Interviewer: What surface of the target does the binder cover?

Designer: A largely hydrophobic patch of strands, loops and helix, edged with arginines, on carbon monoxide dehydrogenase subunit G from Gemmobacter. All structures and binding effects here are computed; nothing has been made or measured.

Interviewer: The target sequence is MNEQTVFIAAAPDAVWSALHDPQVLKKAIPGCEEVSRKGPTLFQVKAAVEIAFFRRVVNGTLRLDDEVPGQKMRMEANLRERAKGLVNVTLLPENGGTRVRYTITADVRINIAGLGDFVINRAAQKLGGQFFETIGSEVTKVA

The three-helix minibinder starts as MDEDEINLAVLKALYELLKDDFTEEELKYIKDYLEYTKLRVEGKDPGISREEFEKRMKERAKKLEKEQ

Co-folded model of the target and the binder:
């Protein structure tokens, strides 16, 4: 289990609110150009991806499931119904801030020799780290 | 090194995700880019510096975008 942690110098309620804020999500999601709230815990996402200097905008969704408010959730990202990410998130109060513990798995339907789940999940972990760093940056900027 | 392997994996995943959105000319261009990246990851000499390769590929991409 590849659990990672990050400390955010803001209360768990502030971190929780940031994870539901489309403006914060827009900044934290790599390449994101638009986040539209479609329900209390459902967002539509438009992200620009670049392949060999070609740029394409892709549509996806972000769903926040299994919520225990201020404490834990499961984030489910889906891109073109072919690339899925699952993030389990726990927020723990720590010294006036929040210890975020999370795990990330990715499932990308890829049929190319030499590309395995191990490499895809390492890429997903890097992107997830950047996401939570940005969340922390945004939350402490307003706090 | 690890960064190049991650970049190659991301490029391959994006290619598979988006290949139906590209023309045959664009796909040929993307495959050339993937092959160059693969050679670098494998430690082989692709016969052209990264700087020069990327310069040429940026110009090819600009041309292909204009032709669309």
């Amino acid at each position: 289990m590849n659990e990672q942690t990050v400390f955010i110098a803001a209360a768990p309620d502030a971190v929780w609110s940031a994870l539901h804020d489309p403006q914060v999500l827009k900044k934290a999601i790599p390449g994101c150009e638009e986040v539209s709230r479609k329900g209390p815990t459902l967002f539509q996402v438009k992200a620009a991806v670049e392949i060999a200097f070609f740029r394409r905008v892709v549509n996806g969704t972000l769903r926040l499931d299994d919520e225990v408010p201020g404490q834990k959730m499961r984030m489910e990202a889906n891109l073109r119904e072919r690339a899925k990410g699952l993030v389990n998130v726990t927020l723990l109060p720590e010294n006036g801030g929040t210890r975020v513990r999370y795990t990330i798995t990715a499932d990308v339907r890829i049929n190319i020799a030499g590309l395995g789940d191990f490499v895809i999940n390492r890429a997903a972990q890097k992107l997830g780290g950047q996401f939570f760093e940005t969340i922390g940056s945004e939350v402490t900027k307003v706090a | 090194m690890d960064e190049d392997e991650i970049n190659l994996a991301v490029l391959k995943a994006l290619y598979e995700l988006l290949k139906d959105d590209f023309t045959e000319e664009e796909l040929k261009y993307i495959k050339d880019y993937l092959e160059y990246t693969k050679l670098r990851v494998e430690g082989k000499d692709p016969g052209i510096s990264r700087e020069e390769f990327e310069k040429r590929m940026k110009e090819r991409a600009k041309k292909l975008e204009k032709e669309q």

The first design makes the replacements L17->P and K58->E. Will it engage the target more strongly?

Designer: Binder L17 rests on target L79 and R80, and K58 on target F53. The prediction is weaker binding, with no reliable placement. Proline probably disrupts the first helix, though its effect isn't isolated. The start remains the working design.

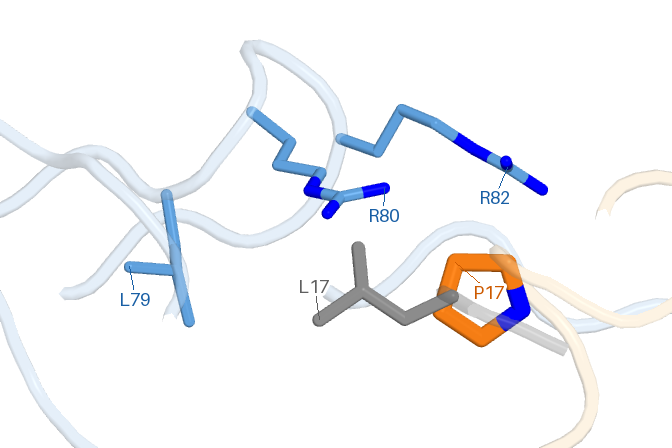
L17->P, laid onto the earlier pose near target L79, R80 and R82, with the old side chain gray, the new orange and target residues blue. Dashes in these pictures mark polar contacts in a single prediction; the text follows the consensus of the predictions, so the two can differ.

Interviewer: What is the net effect of A9->V with A13->W?

Designer: A9 meets target V119, while A13 grazes target V108, I110 and I120. A net loss is predicted, and the pose is uncertain. The larger side chains may crowd a close-fitting helix face.

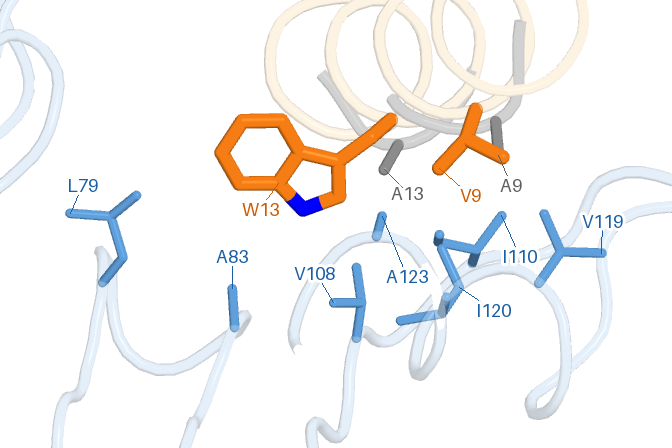
A9->V and A13->W, laid onto the earlier pose near target V108, I110, V119 and I120.

Interviewer: Do E16->I and L18->A leave binding intact?

Designer: E16 touches target I110 and has a backbone hydrogen bond to R82; L18 lies against target V49, R56 and V58. No, modelled binding is impaired, and no dependable pose emerges. Shortening the leucine could leave a hollow, but either replacement may be responsible.

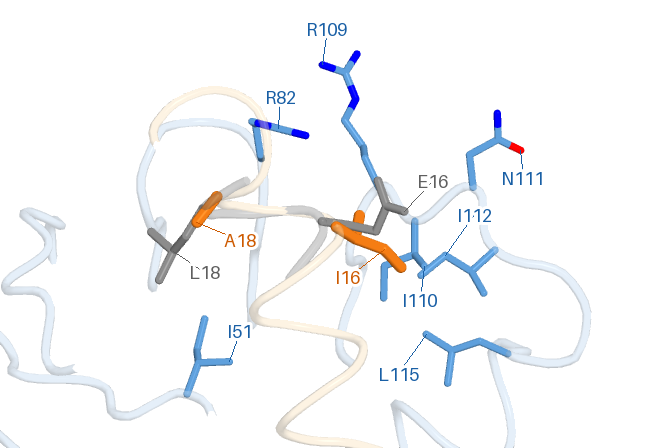
E16->I and L18->A, laid onto the earlier pose near target I51, R82 and I110.

Interviewer: Will K12->M strengthen the interaction?

Designer: K12 leans on target I112 and L115. No, predicted strength stays about the same. Methionine keeps those neighbors, suggesting it simply substitutes for lysine's hydrocarbon stem. We still carry the starting sequence forward.

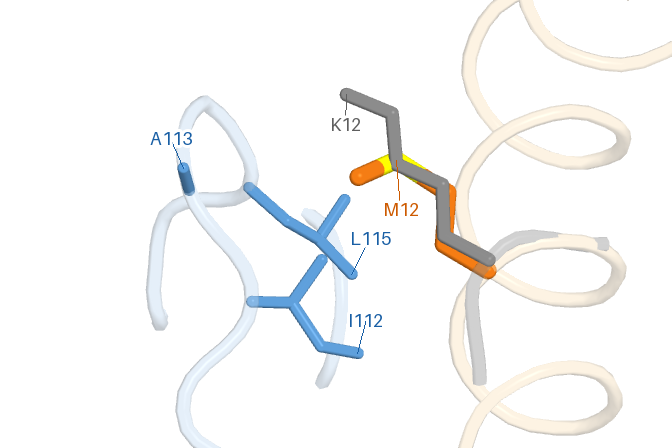
K12->M beside target I112, A113 and L115.

Interviewer: What do E3->Y and Y29->F do overall?

Designer: E3 only brushes target K126. Y29 sits against target A52 and F54 and hydrogen-bonds to the A52 backbone. Binding is expected to fall, with the placement unresolved. Phenylalanine lacks the hydroxyl for that bond, a plausible cause, although position 3 changes too.

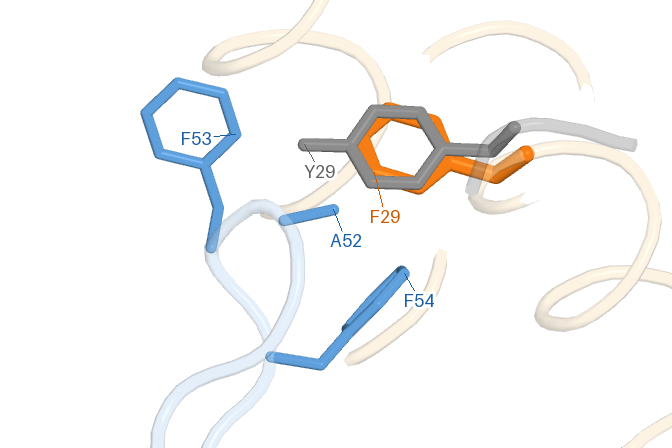
Y29->F beside target A52, F53 and F54.

Interviewer: Does binding hold up with Y29->H alone?

Designer: This replaces the same tyrosine beside target A52 and F54. Yes, and predicted binding improves greatly, making this the working design. Histidine keeps the A52 hydrogen bond and the F54 contact, while binder E65 gains a salt bridge to target R56. A smaller ring that still donates a hydrogen bond may let the loop settle better.

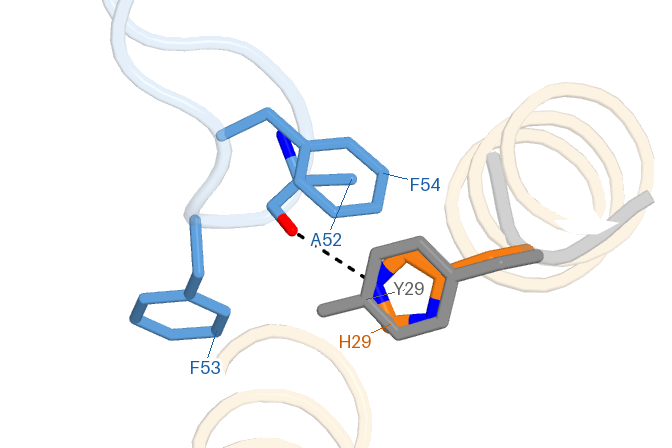
Y29->H beside target A52, F53 and F54.

Interviewer: Will H29->L give a stronger hold?

Designer: H29 has that bond to target A52 and touches F54. No, a weaker one is predicted, so histidine stays. Leucine still reaches F54, but the hydrogen bond and binder E65's salt bridge disappear. Hydrophobic contact alone seems insufficient here.

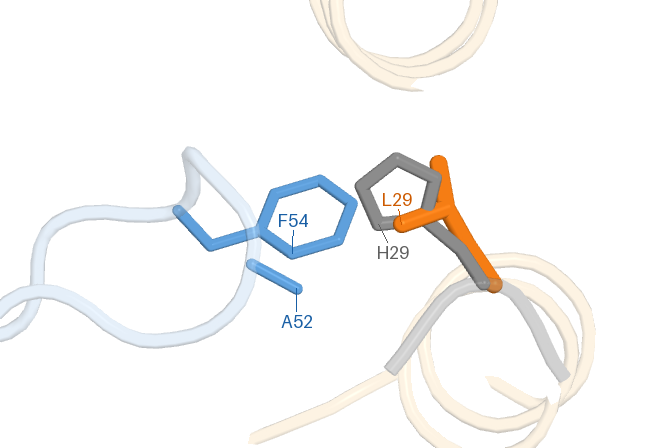
H29->L beside target A52 and F54.

Interviewer: And the net effect of E16->I together with H29->L?

Designer: In the working design, E16 touches target I112, and H29 meets A52 and F54. The computed effect is a loss. I16 contacts target I110 and makes a backbone hydrogen bond to R82, but L29 again lacks the A52 bond. Since leucine alone already lowers predicted binding, isoleucine needn't be at fault.

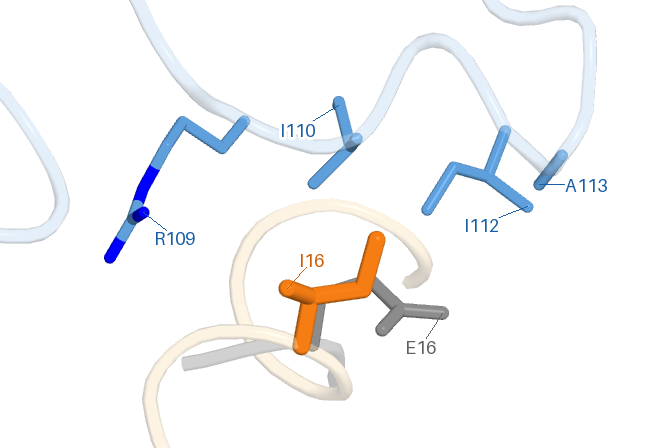
E16->I near target R109, I110, I112 and A113.

Interviewer: Is binding preserved with D2->L and E26->D?

Designer: D2 has no steady partner; E26 touches target F54 and forms a salt bridge with R56. Yes, modelled binding is essentially untouched, and neither replacement is kept. L2 skims target R122. The shorter D26 retains F54 but loses the bridge, which therefore looks dispensable.

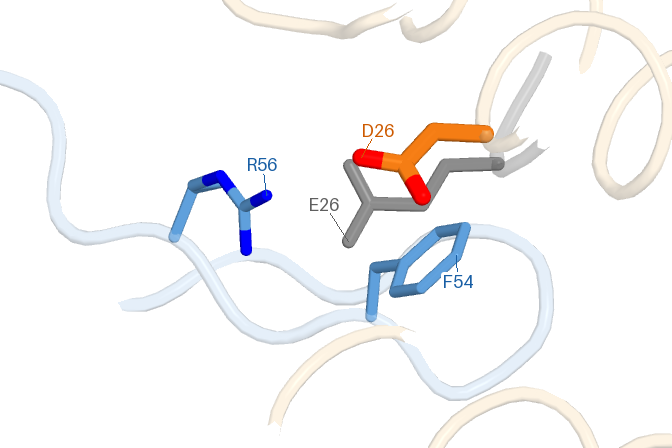
E26->D beside target F54 and R56.

Interviewer: Will D2->E with A9->S bind more strongly?

Designer: D2 is unpaired, and A9 sits on target V119. No, about as strongly by prediction, so the working design stands. E2 forms a salt bridge with target R122, perhaps too exposed to add much. Serine, nearly as small as alanine, keeps the V119 contact.

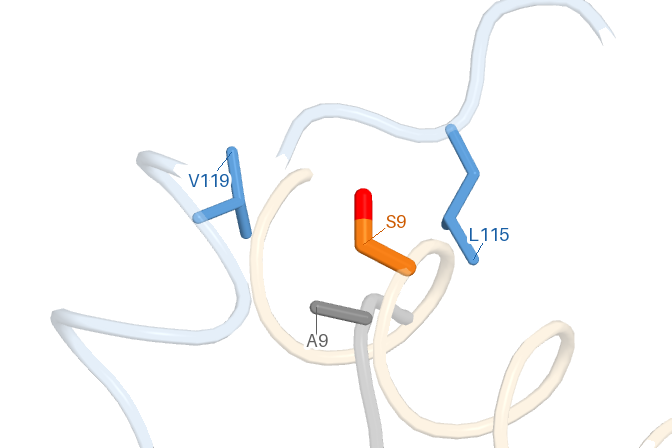
A9->S beside target L115 and V119.

Interviewer: Where do L11->Q and E26->K leave things?

Designer: L11 rests against target I51, and E26 meets F54 and R56. A net gain is predicted, and both enter the working design. Q11 keeps I51 and adds hydrogen bonds to the backbone of target E50 and A52. K26 still touches F54 but puts positive charge near R56. Glutamine's pairing with the backbone is the likelier benefit, though the replacements aren't separated.

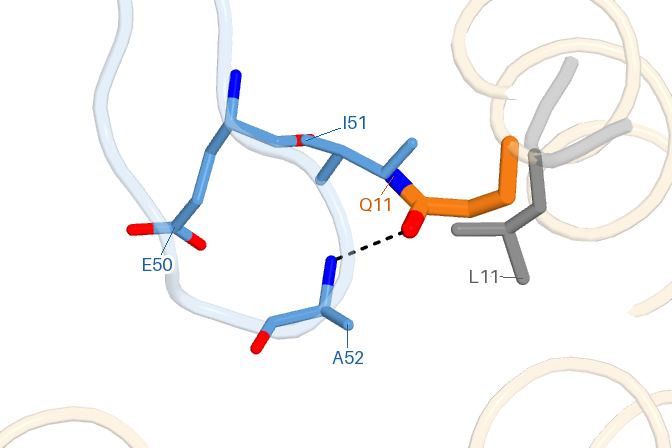
L11->Q beside target E50, I51 and A52.

Interviewer: Do K12->M and L17->A leave binding intact?

Designer: K12 now touches target L115, and L17 spans target L79, R80 and R82. Yes, and predicted binding improves, so both are carried forward. M12 reaches target I110 and I120, while A17 keeps only L79. Binder A9 gains target I120, and A13 and E16 gain V108. Methionine made little difference earlier, so the smaller alanine may let the helix shift and bring it into play.

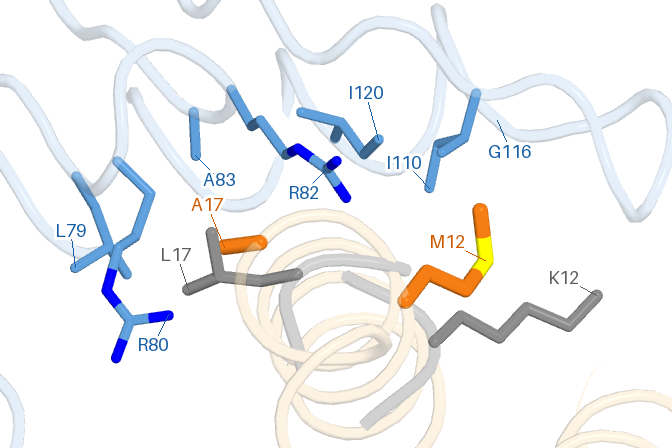
L17->A and K12->M near target L79, R80, R82, I110 and I120.

Interviewer: Will Q11->A with M12->K engage the target more strongly?

Designer: Q11 bonds to the backbone of target E50 and A52, and M12 nestles against I110 and I120. No, far less strongly in the prediction, and both are dropped. A11 loses those bonds and scarcely reaches target I51; K12 meets I110 and L115 but not I120. Lost hydrogen bonds and a charge among hydrophobic residues could both contribute.

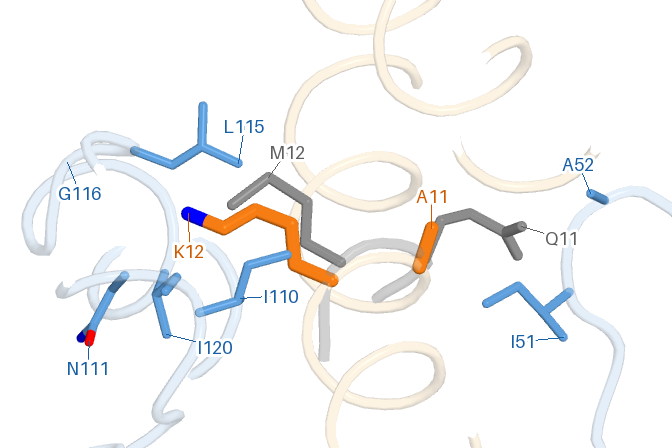
M12->K and Q11->A near target I51, A52, I110, L115 and I120.

Interviewer: What is the net result of M1->D and L34->I?

Designer: Neither old residue contacts the target steadily. A gain is computed, and this becomes the working design. I34 reaches target I112, while D1 has no steady partner. Binder D2 gains a salt bridge with target K126, and E16 touches N111. The isoleucine contact may help, as may negative charge at the helix's beginning, but neither is isolated.

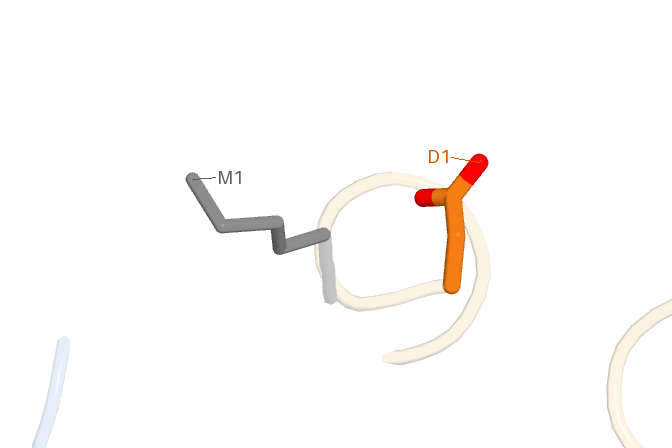
M1->D, with the old binder laid onto the new pose and no target residue close enough to draw.

Interviewer: Does binding survive Y15->A intact?

Designer: Y15 lies against target I112. No, predicted binding suffers, so tyrosine stays. Alanine only grazes target I51, and binder E16 loses both its N111 contact and its hydrogen bond to the I112 backbone. The ring probably holds that target loop where E16 can engage it.

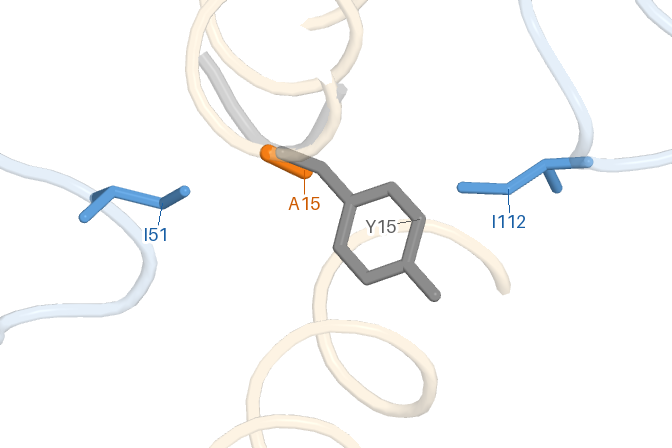
Y15->A near target I51 and I112.

Interviewer: Will A9->L and A17->E tighten binding?

Designer: A9 fits against target V119 and I120, and A17 against L79. No, binding is predicted to be much weaker. L9 adds target L115, and E17 hydrogen-bonds along the target backbone from R80 to A83, yet binder D2 and I6 lose target K126. The extra bulk may displace the helix; the new contacts alone don't explain the drop.

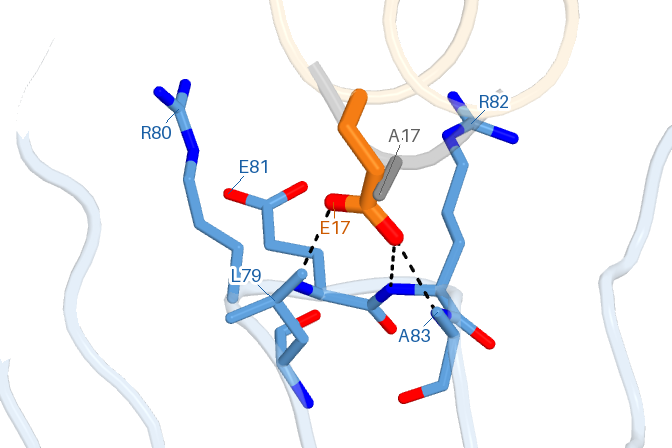
A17->E beside target L79, R80, E81, R82 and A83.

Interviewer: Which design is best overall?

Designer: The one carrying M1->D, L11->Q, K12->M, L17->A, E26->K, Y29->H and L34->I. It has a confidently modelled interface and far better predicted binding than the start.

Its sequence is DDEDEINLAVQMALYEALKDDFTEEKLKHIKDYIEYTKLRVEGKDPGISREEFEKRMKERAKKLEKEQ

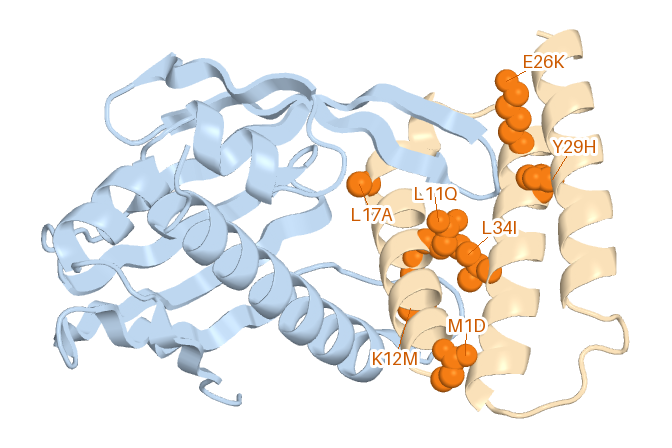
The whole final complex, with the target pale blue, the binder pale orange and side chains differing from the start as orange spheres.

Interviewer: What does this target want from a binder?

Designer: The predictions favor hydrogen-bond donors facing the backbone around target E50 and A52: histidine at binder 29, the best-supported choice, and probably glutamine at 11. They favor hydrophobic cover for target I110, I112 and I120, with methionine at 12, tyrosine at 15 and isoleucine at 34, beside small residues at 9, 13 and 17. Much of that evidence comes from paired replacements.

Binder L14 and L18 cover the target's strands, and F22, I30, Y33 and the third helix surround target I51 to F54, though these are mostly unprobed. Acidic residues meet the basic rim, but gaining or losing a salt bridge can make little predicted difference.

The predictions argue against a purely hydrophobic residue at 29, trimming 15 to alanine, or stripping the glutamine at 11 while restoring lysine at 12. Less certainly, they discourage proline in the first helix and extra bulk at 9, 13 and 17.